# Design review: a nanobody against a Bacillus DUF2508 protein

The target was a DUF2508 domain-containing protein from Bacillus, and the sequence used may represent a single domain of it.

Target sequence: MKKNLATLLEERKRSQSQLDKNEVILIKDAIEEFSHREEFEPAFYLQRFLSYHELSSRWGWLLVEKFLAYVRREEKKLSAFR

Starting nanobody (VHH) sequence: EVQLVESGGGVVQPGGSLRLSCAASGFTFSIIAMYWYRQAAGIERELIASISSRGRINYVDSVKGRFTISRDNSENTMYLQMNSLRAEDTGLYYCAALIVSYGARHGLFIFLYWGQGTLVTVSS

Predicted complex (target, then binder):
């Protein structure tokens, strides 16, 4: 069984819906993993997203857009090197 | 290959204790968040405890004070100490790991991987 965080965030952005407590935990844990791998760009987007999301600020969804764009760029790089 | 193997489940009376173990392999355990989920019959799996790579711990309210999550990075093992067990704690207990993976088909993914589960039965 697998859960894809990028898909989750895309759905929440589309619906403008609040994350539940367990989803927030997963994002915080993902930030730690990105940081361990020295992948600071996605870690930054997710950390800032959580900060704005806690305040119910619409700016949080901009950070989701940036995170999803990062994911698409990484997918494109992997396809090109096949 | 990622493997998560739970053990330590069994049958106990109300008020009893069990210690669950999750042996992990196929990834760098020390940088990965680990989780315990449980699933009672007819119910979706619920997250009951988590421990991040930096040691941040969370519990669902129904187990706070009774369950203790811990990890031993030198043994690649996570534990769940379950005390004061109740009938409501009966279920299949899964360990899980949050892993960032770069897959050739799908690019960057952040996956929650699961073990097969260990059964805990609390009954008189």

The site was mostly helical. It combined the target's K21 to R37 stretch, which carried acidic D29, E32 and E33 among hydrophobic residues, with the loop residue E39, a helical patch around Y70 and the N terminus. Numbering is sequential along each chain and follows no antibody scheme.

All structures and changes in binding came from computational prediction, and none was measured experimentally. Each candidate was built on the current lead and compared with it.

## CDR2 and the acidic helix face

The first candidate, S52T in CDR2, was predicted to impair binding severely. The binder's S52 had formed a hydrogen bond with target E32, whereas the threonine variant could not be placed reliably on the target. Threonine keeps the hydroxyl, so its extra methyl group may have crowded the site or turned that hydroxyl away.

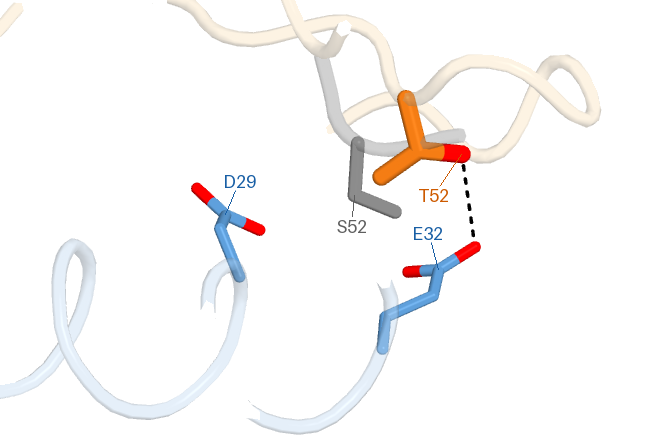
S52T beside target D29 and E32, with the old side chain in gray, the new one in orange and target residues in blue. In every panel, a dashed line is a polar contact in that particular model; the text goes by what most predictions agree on, which may be fewer bonds.

R56K, also in CDR2, brought a large predicted loss. The arginine had rested against target K28 and formed salt bridges with D29 and E32, but with lysine no dependable complex emerged. Positive charge alone was apparently insufficient, perhaps because arginine's broad guanidinium group can span neighboring carboxylates more readily than lysine's amine.

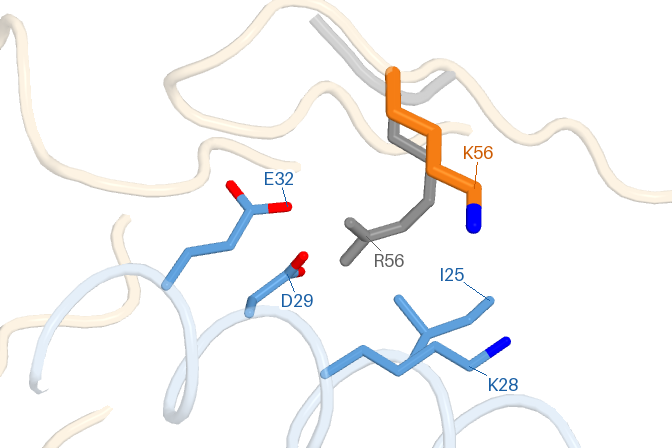
R56K laid onto the earlier design's pose, with target I25, K28, D29 and E32.

## The middle of CDR3 and the CDR1 contacts

With G107I in CDR3, predicted binding was reduced. The glycine had only grazed target E75 and L78, and the variant's placement was uncertain. A bulky, branched residue may have restricted a loop shape that glycine allowed, although the contacts did not establish this.

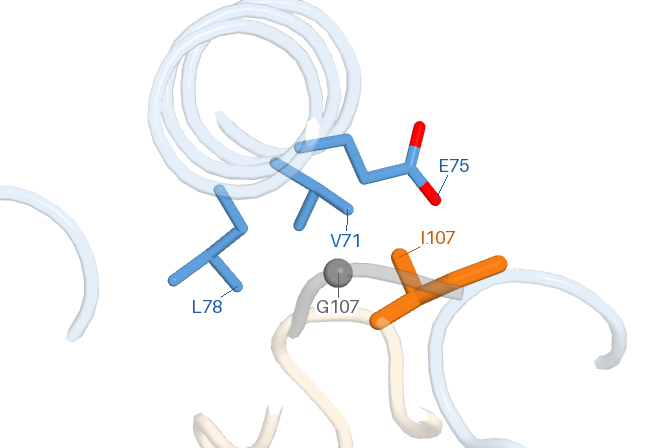
G107I near target V71, E75 and L78.

Y35T in CDR1 underperformed by a wide margin in silico. The tyrosine had lain against target L26 while hydrogen bonding to D29, and the threonine variant found no convincing binding arrangement. Its much shorter side chain probably could not reach these partners.

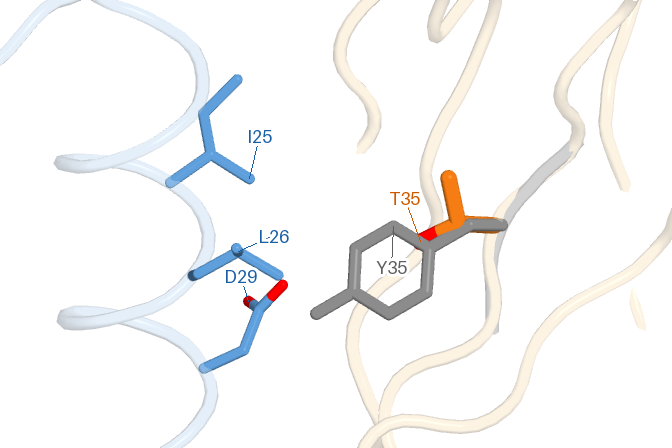
Y35T superimposed on the earlier design's pose, with target I25, L26 and D29.

The more conservative Y35F also sharply reduced predicted binding. Phenylalanine retained a ring that could in principle meet target L26, yet the modelled complex was again unreliable. Since only the hydroxyl had been removed, the result suggested that the hydrogen bond to target D29 mattered greatly.

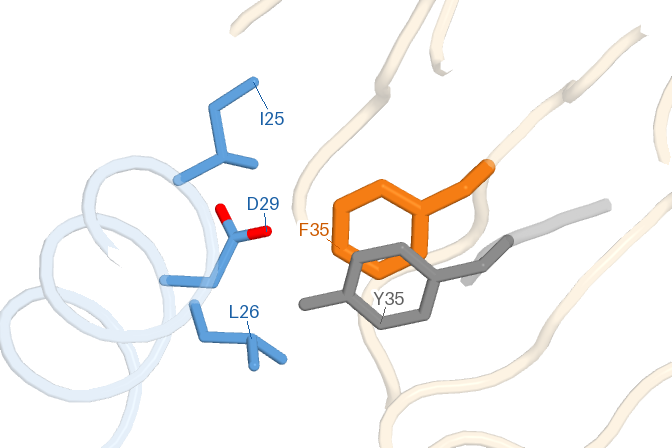
Y35F beside target I25, L26 and D29.

I32V in CDR1 was predicted to improve binding and became the current lead. Isoleucine had packed against target E33, which the smaller valine only brushed. Trimming a hydrophobic group beside a carboxylate may have eased crowding or left the charge better solvated.

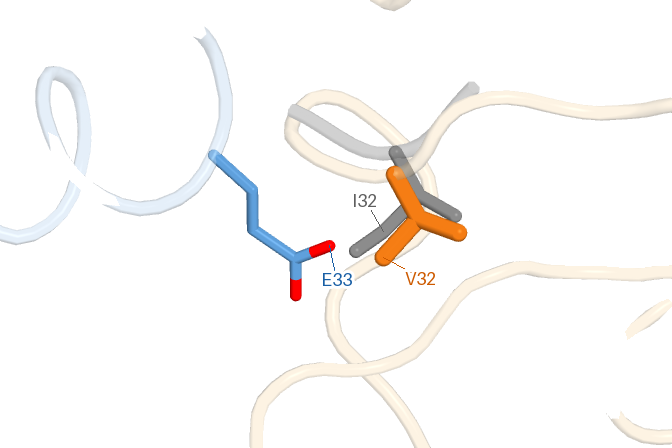
I32V next to target E33.

## CDR3 at the end of the acidic helix

Y102H in CDR3 gave a predicted gain and was carried forward with I32V. Histidine preserved the tyrosine's hydrogen bond and packing with target E39, while exchanging contact with target L78 for E74. Elsewhere, binder F111 picked up contact with target K3. A smaller polar ring plausibly suited a position between glutamates.

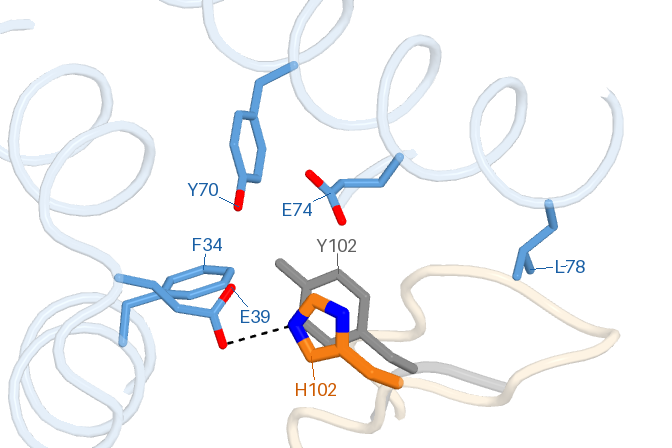
Y102H among target F34, E39, Y70, E74 and L78.

Predicted binding was greatly reduced by V100F. The binder's valine had nestled against target E33, F34 and R37, with backbone hydrogen bonds to E33 and R37. The phenylalanine variant had no trustworthy placement, suggesting that its ring was too large for this space.

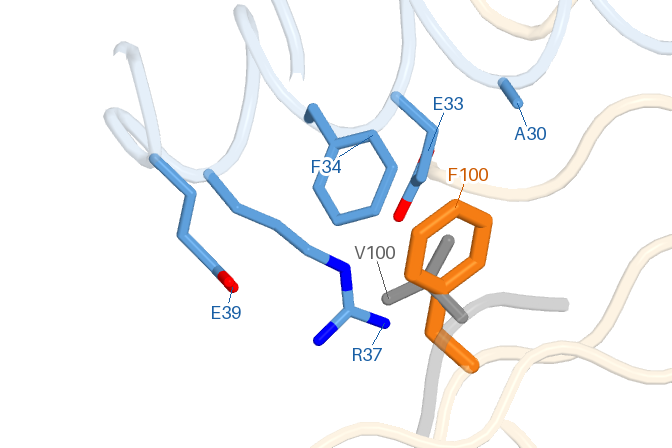
V100F with target A30, E33, F34, R37 and E39.

R54S/V100L, spanning CDR2 and CDR3, underperformed the current lead in silico. Binder S54 kept the backbone hydrogen bond to target E32 and replaced arginine's packing there with a further hydrogen bond. Binder L100 retained valine's packing partners but lost the backbone hydrogen bond to target R37.

The surrounding contacts shifted too. Binder H102 lost its hold on target E39 and binder L108 left target F34, while binder F109 and I110 reached target N4 and A30, respectively. This candidate alone could not assign the loss to either mutation.

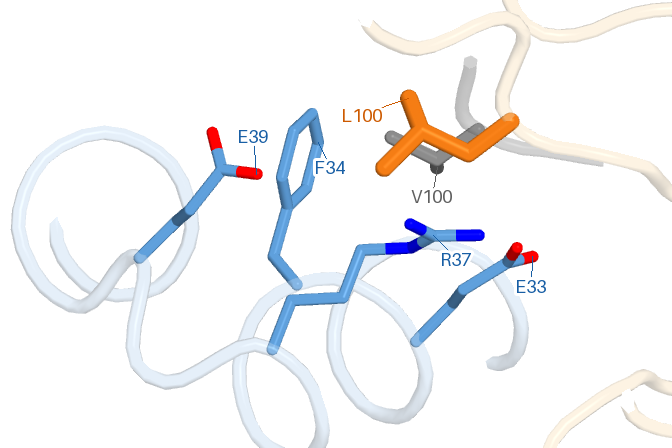
V100L from the R54S/V100L candidate, with target E33, F34, R37 and E39.

V100L on its own was also predicted to impair binding. Leucine again touched target E33, F34 and R37 without the backbone hydrogen bond to R37. Binder S53 also lost its backbone hydrogen bond to target E32, and binder F111 its contact with target K3. Leucine was therefore sufficient for a predicted loss, possibly because its extra length displaced the loop backbone.

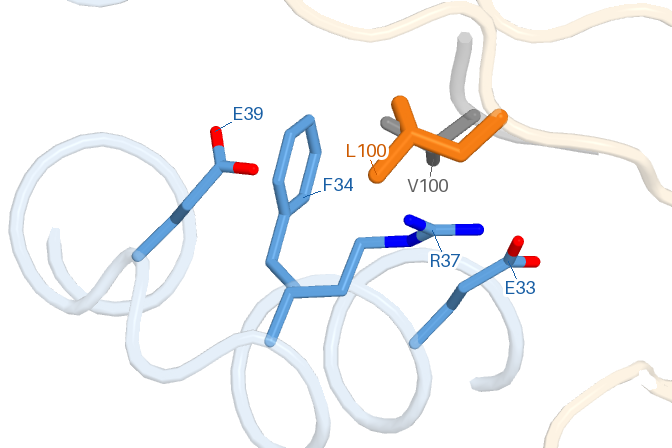
V100L alone, beside target E33, F34, R37 and E39.

Y35F/V100I produced a large predicted loss. No reliable complex showed what became of the tyrosine's contacts with target L26 and D29, or the valine's with target E33, F34 and R37. Y35F had already caused a large predicted loss alone, so the effect of isoleucine remained unresolved.

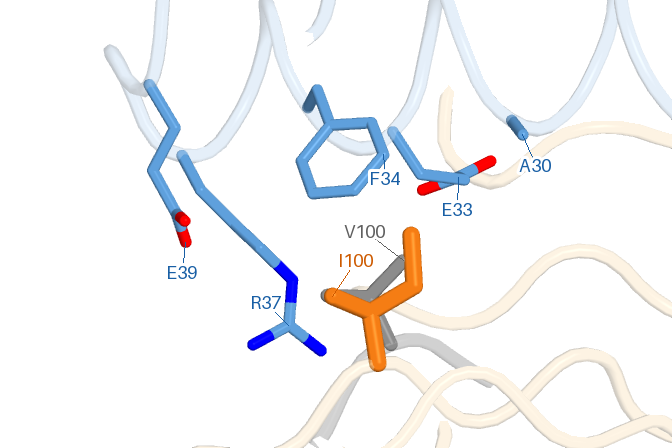
V100I from the Y35F/V100I candidate, with target A30, E33, F34, R37 and E39.

## The target's N terminus and the helical surfaces

F109S in CDR3 outperformed the current lead in silico and was retained alongside I32V and Y102H. Neither residue made a persistent target contact, and binder F111 lost its contact with target K3, so the contacts did not explain the gain. Serine may simply have suited the loop better than an aromatic group with no target partner.

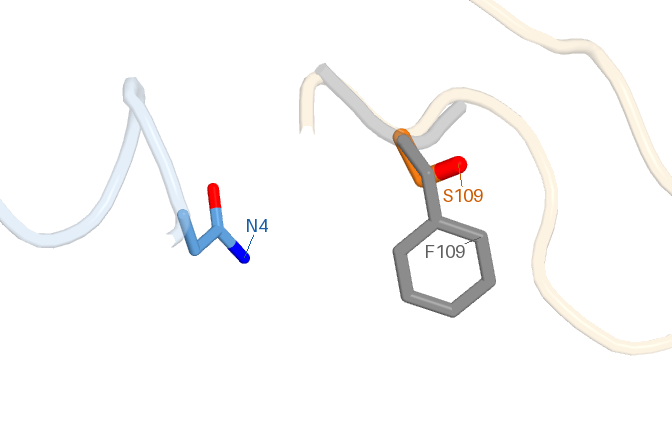
F109S in the vicinity of target N4.

L112F in CDR3 was predicted to impair binding markedly. Phenylalanine kept leucine's main-chain hydrogen bond with target K3 and added packing against target L26. Binder I110 also reached target F67, while binder H102 lost contact with target E74. The larger ring may have shifted CDR3 unfavorably, a reminder that new contacts need not mean a better fit.

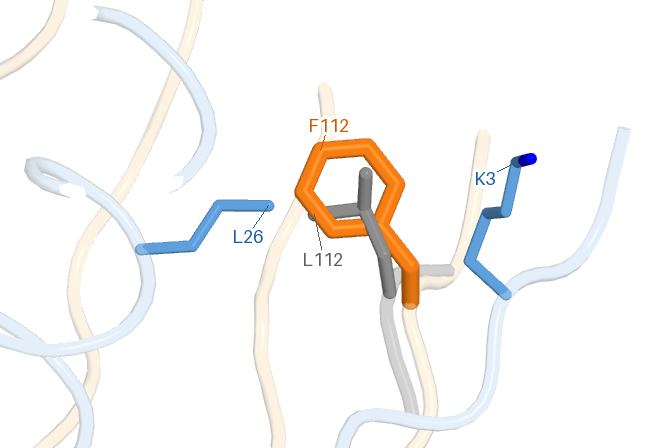
L112F with target K3 and L26.

For Y35K/H106K, in CDR1 and CDR3, predicted binding was strongly reduced. Binder K35 still lay against target L26 and replaced the tyrosine's hydrogen bond to D29 with a salt bridge. Binder H106 had skimmed target E75 and L78, whereas K106 had no lasting partner. The earlier substitutions made loss of the tyrosine the likelier cause, but neither lysine was tested alone.

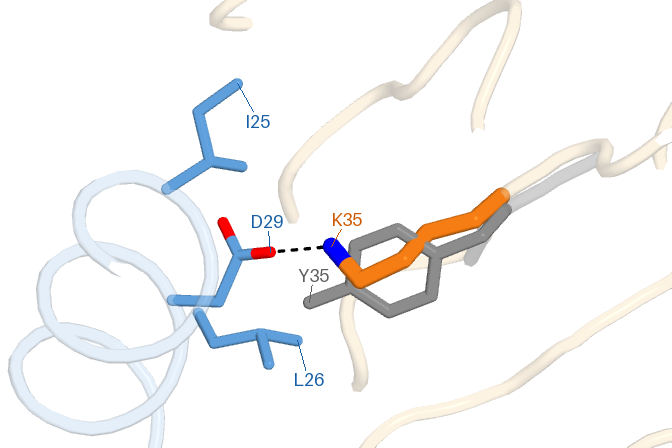
Y35K from the Y35K/H106K candidate, beside target I25, L26 and D29.

I99A in CDR3 led to a predicted loss. Both isoleucine and alanine made only glancing contact with target E33, leaving no clear explanation at the interface. The larger side chain may have supported the loop next to binder V100.

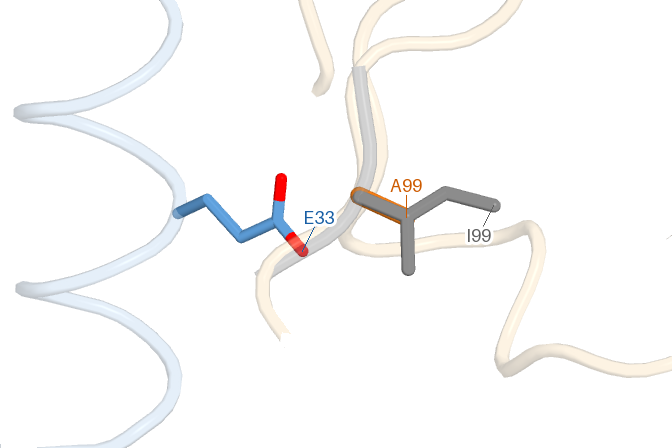
I99A near target E33.

With A104G/F111R in CDR3, predicted binding was improved, and both mutations were kept. Binder G104, like the alanine, scarcely reached target L78. Binder R111 maintained the phenylalanine's contact with target N4 but not with K2.

Nearby, binder L112 gained packing against target M1 and lost its main-chain hydrogen bond to K3. Binder Y113 left target K2, and binder W114 lost its hydrogen bond to the backbone of target M1. These changes offered no obvious reason for the gain, and neither mutation could be credited separately.

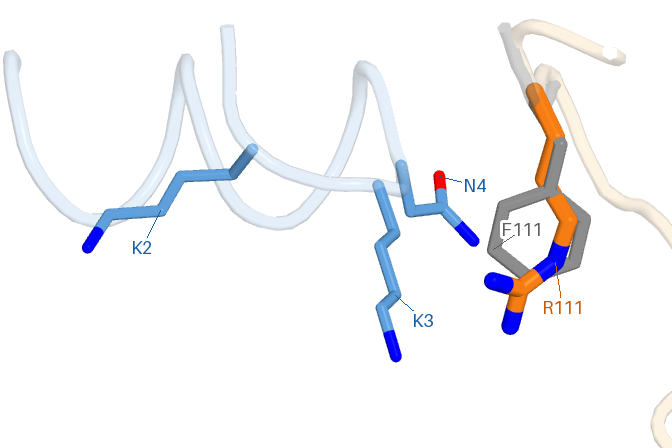
F111R from the A104G/F111R candidate, with target K2, K3 and N4.

## The interface as a whole

The best design of the series carried I32V/Y102H/A104G/F109S/F111R. It far outperformed the starting nanobody in silico, and its interface was predicted with confidence.

Final sequence: EVQLVESGGGVVQPGGSLRLSCAASGFTFSIVAMYWYRQAAGIERELIASISSRGRINYVDSVKGRFTISRDNSENTMYLQMNSLRAEDTGLYYCAALIVSHGGRHGLSIRLYWGQGTLVTVSS

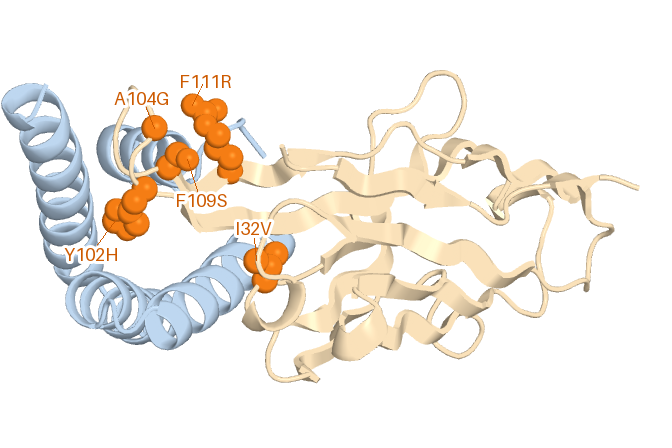
The final complex, with the target in pale blue, the binder in pale orange and side chains that differ from the start as orange spheres.

The predictions favored precisely shaped polar partners for the target's D29 and E32. On the binder, these were tyrosine at 35, with both ring and hydroxyl, a small serine at 52 and arginine at 56, supported by hydrogen bonds from S53 and R54. In CDR3, they favored compact valine at 100 against target E33, F34 and R37, and histidine over tyrosine at 102 near target E39 and E74. Binder L98, L108 and I110 supplied hydrophobic packing in the model, although none was varied.

At the binder's margins, the predictions preferred valine at 32, isoleucine at 99, glycine at 107 and serine at 109, with G104 and R111 supported only as a pair. They argued against added bulk at 100, 107 and 112, and against even conservative replacements at 35, 52 and 56.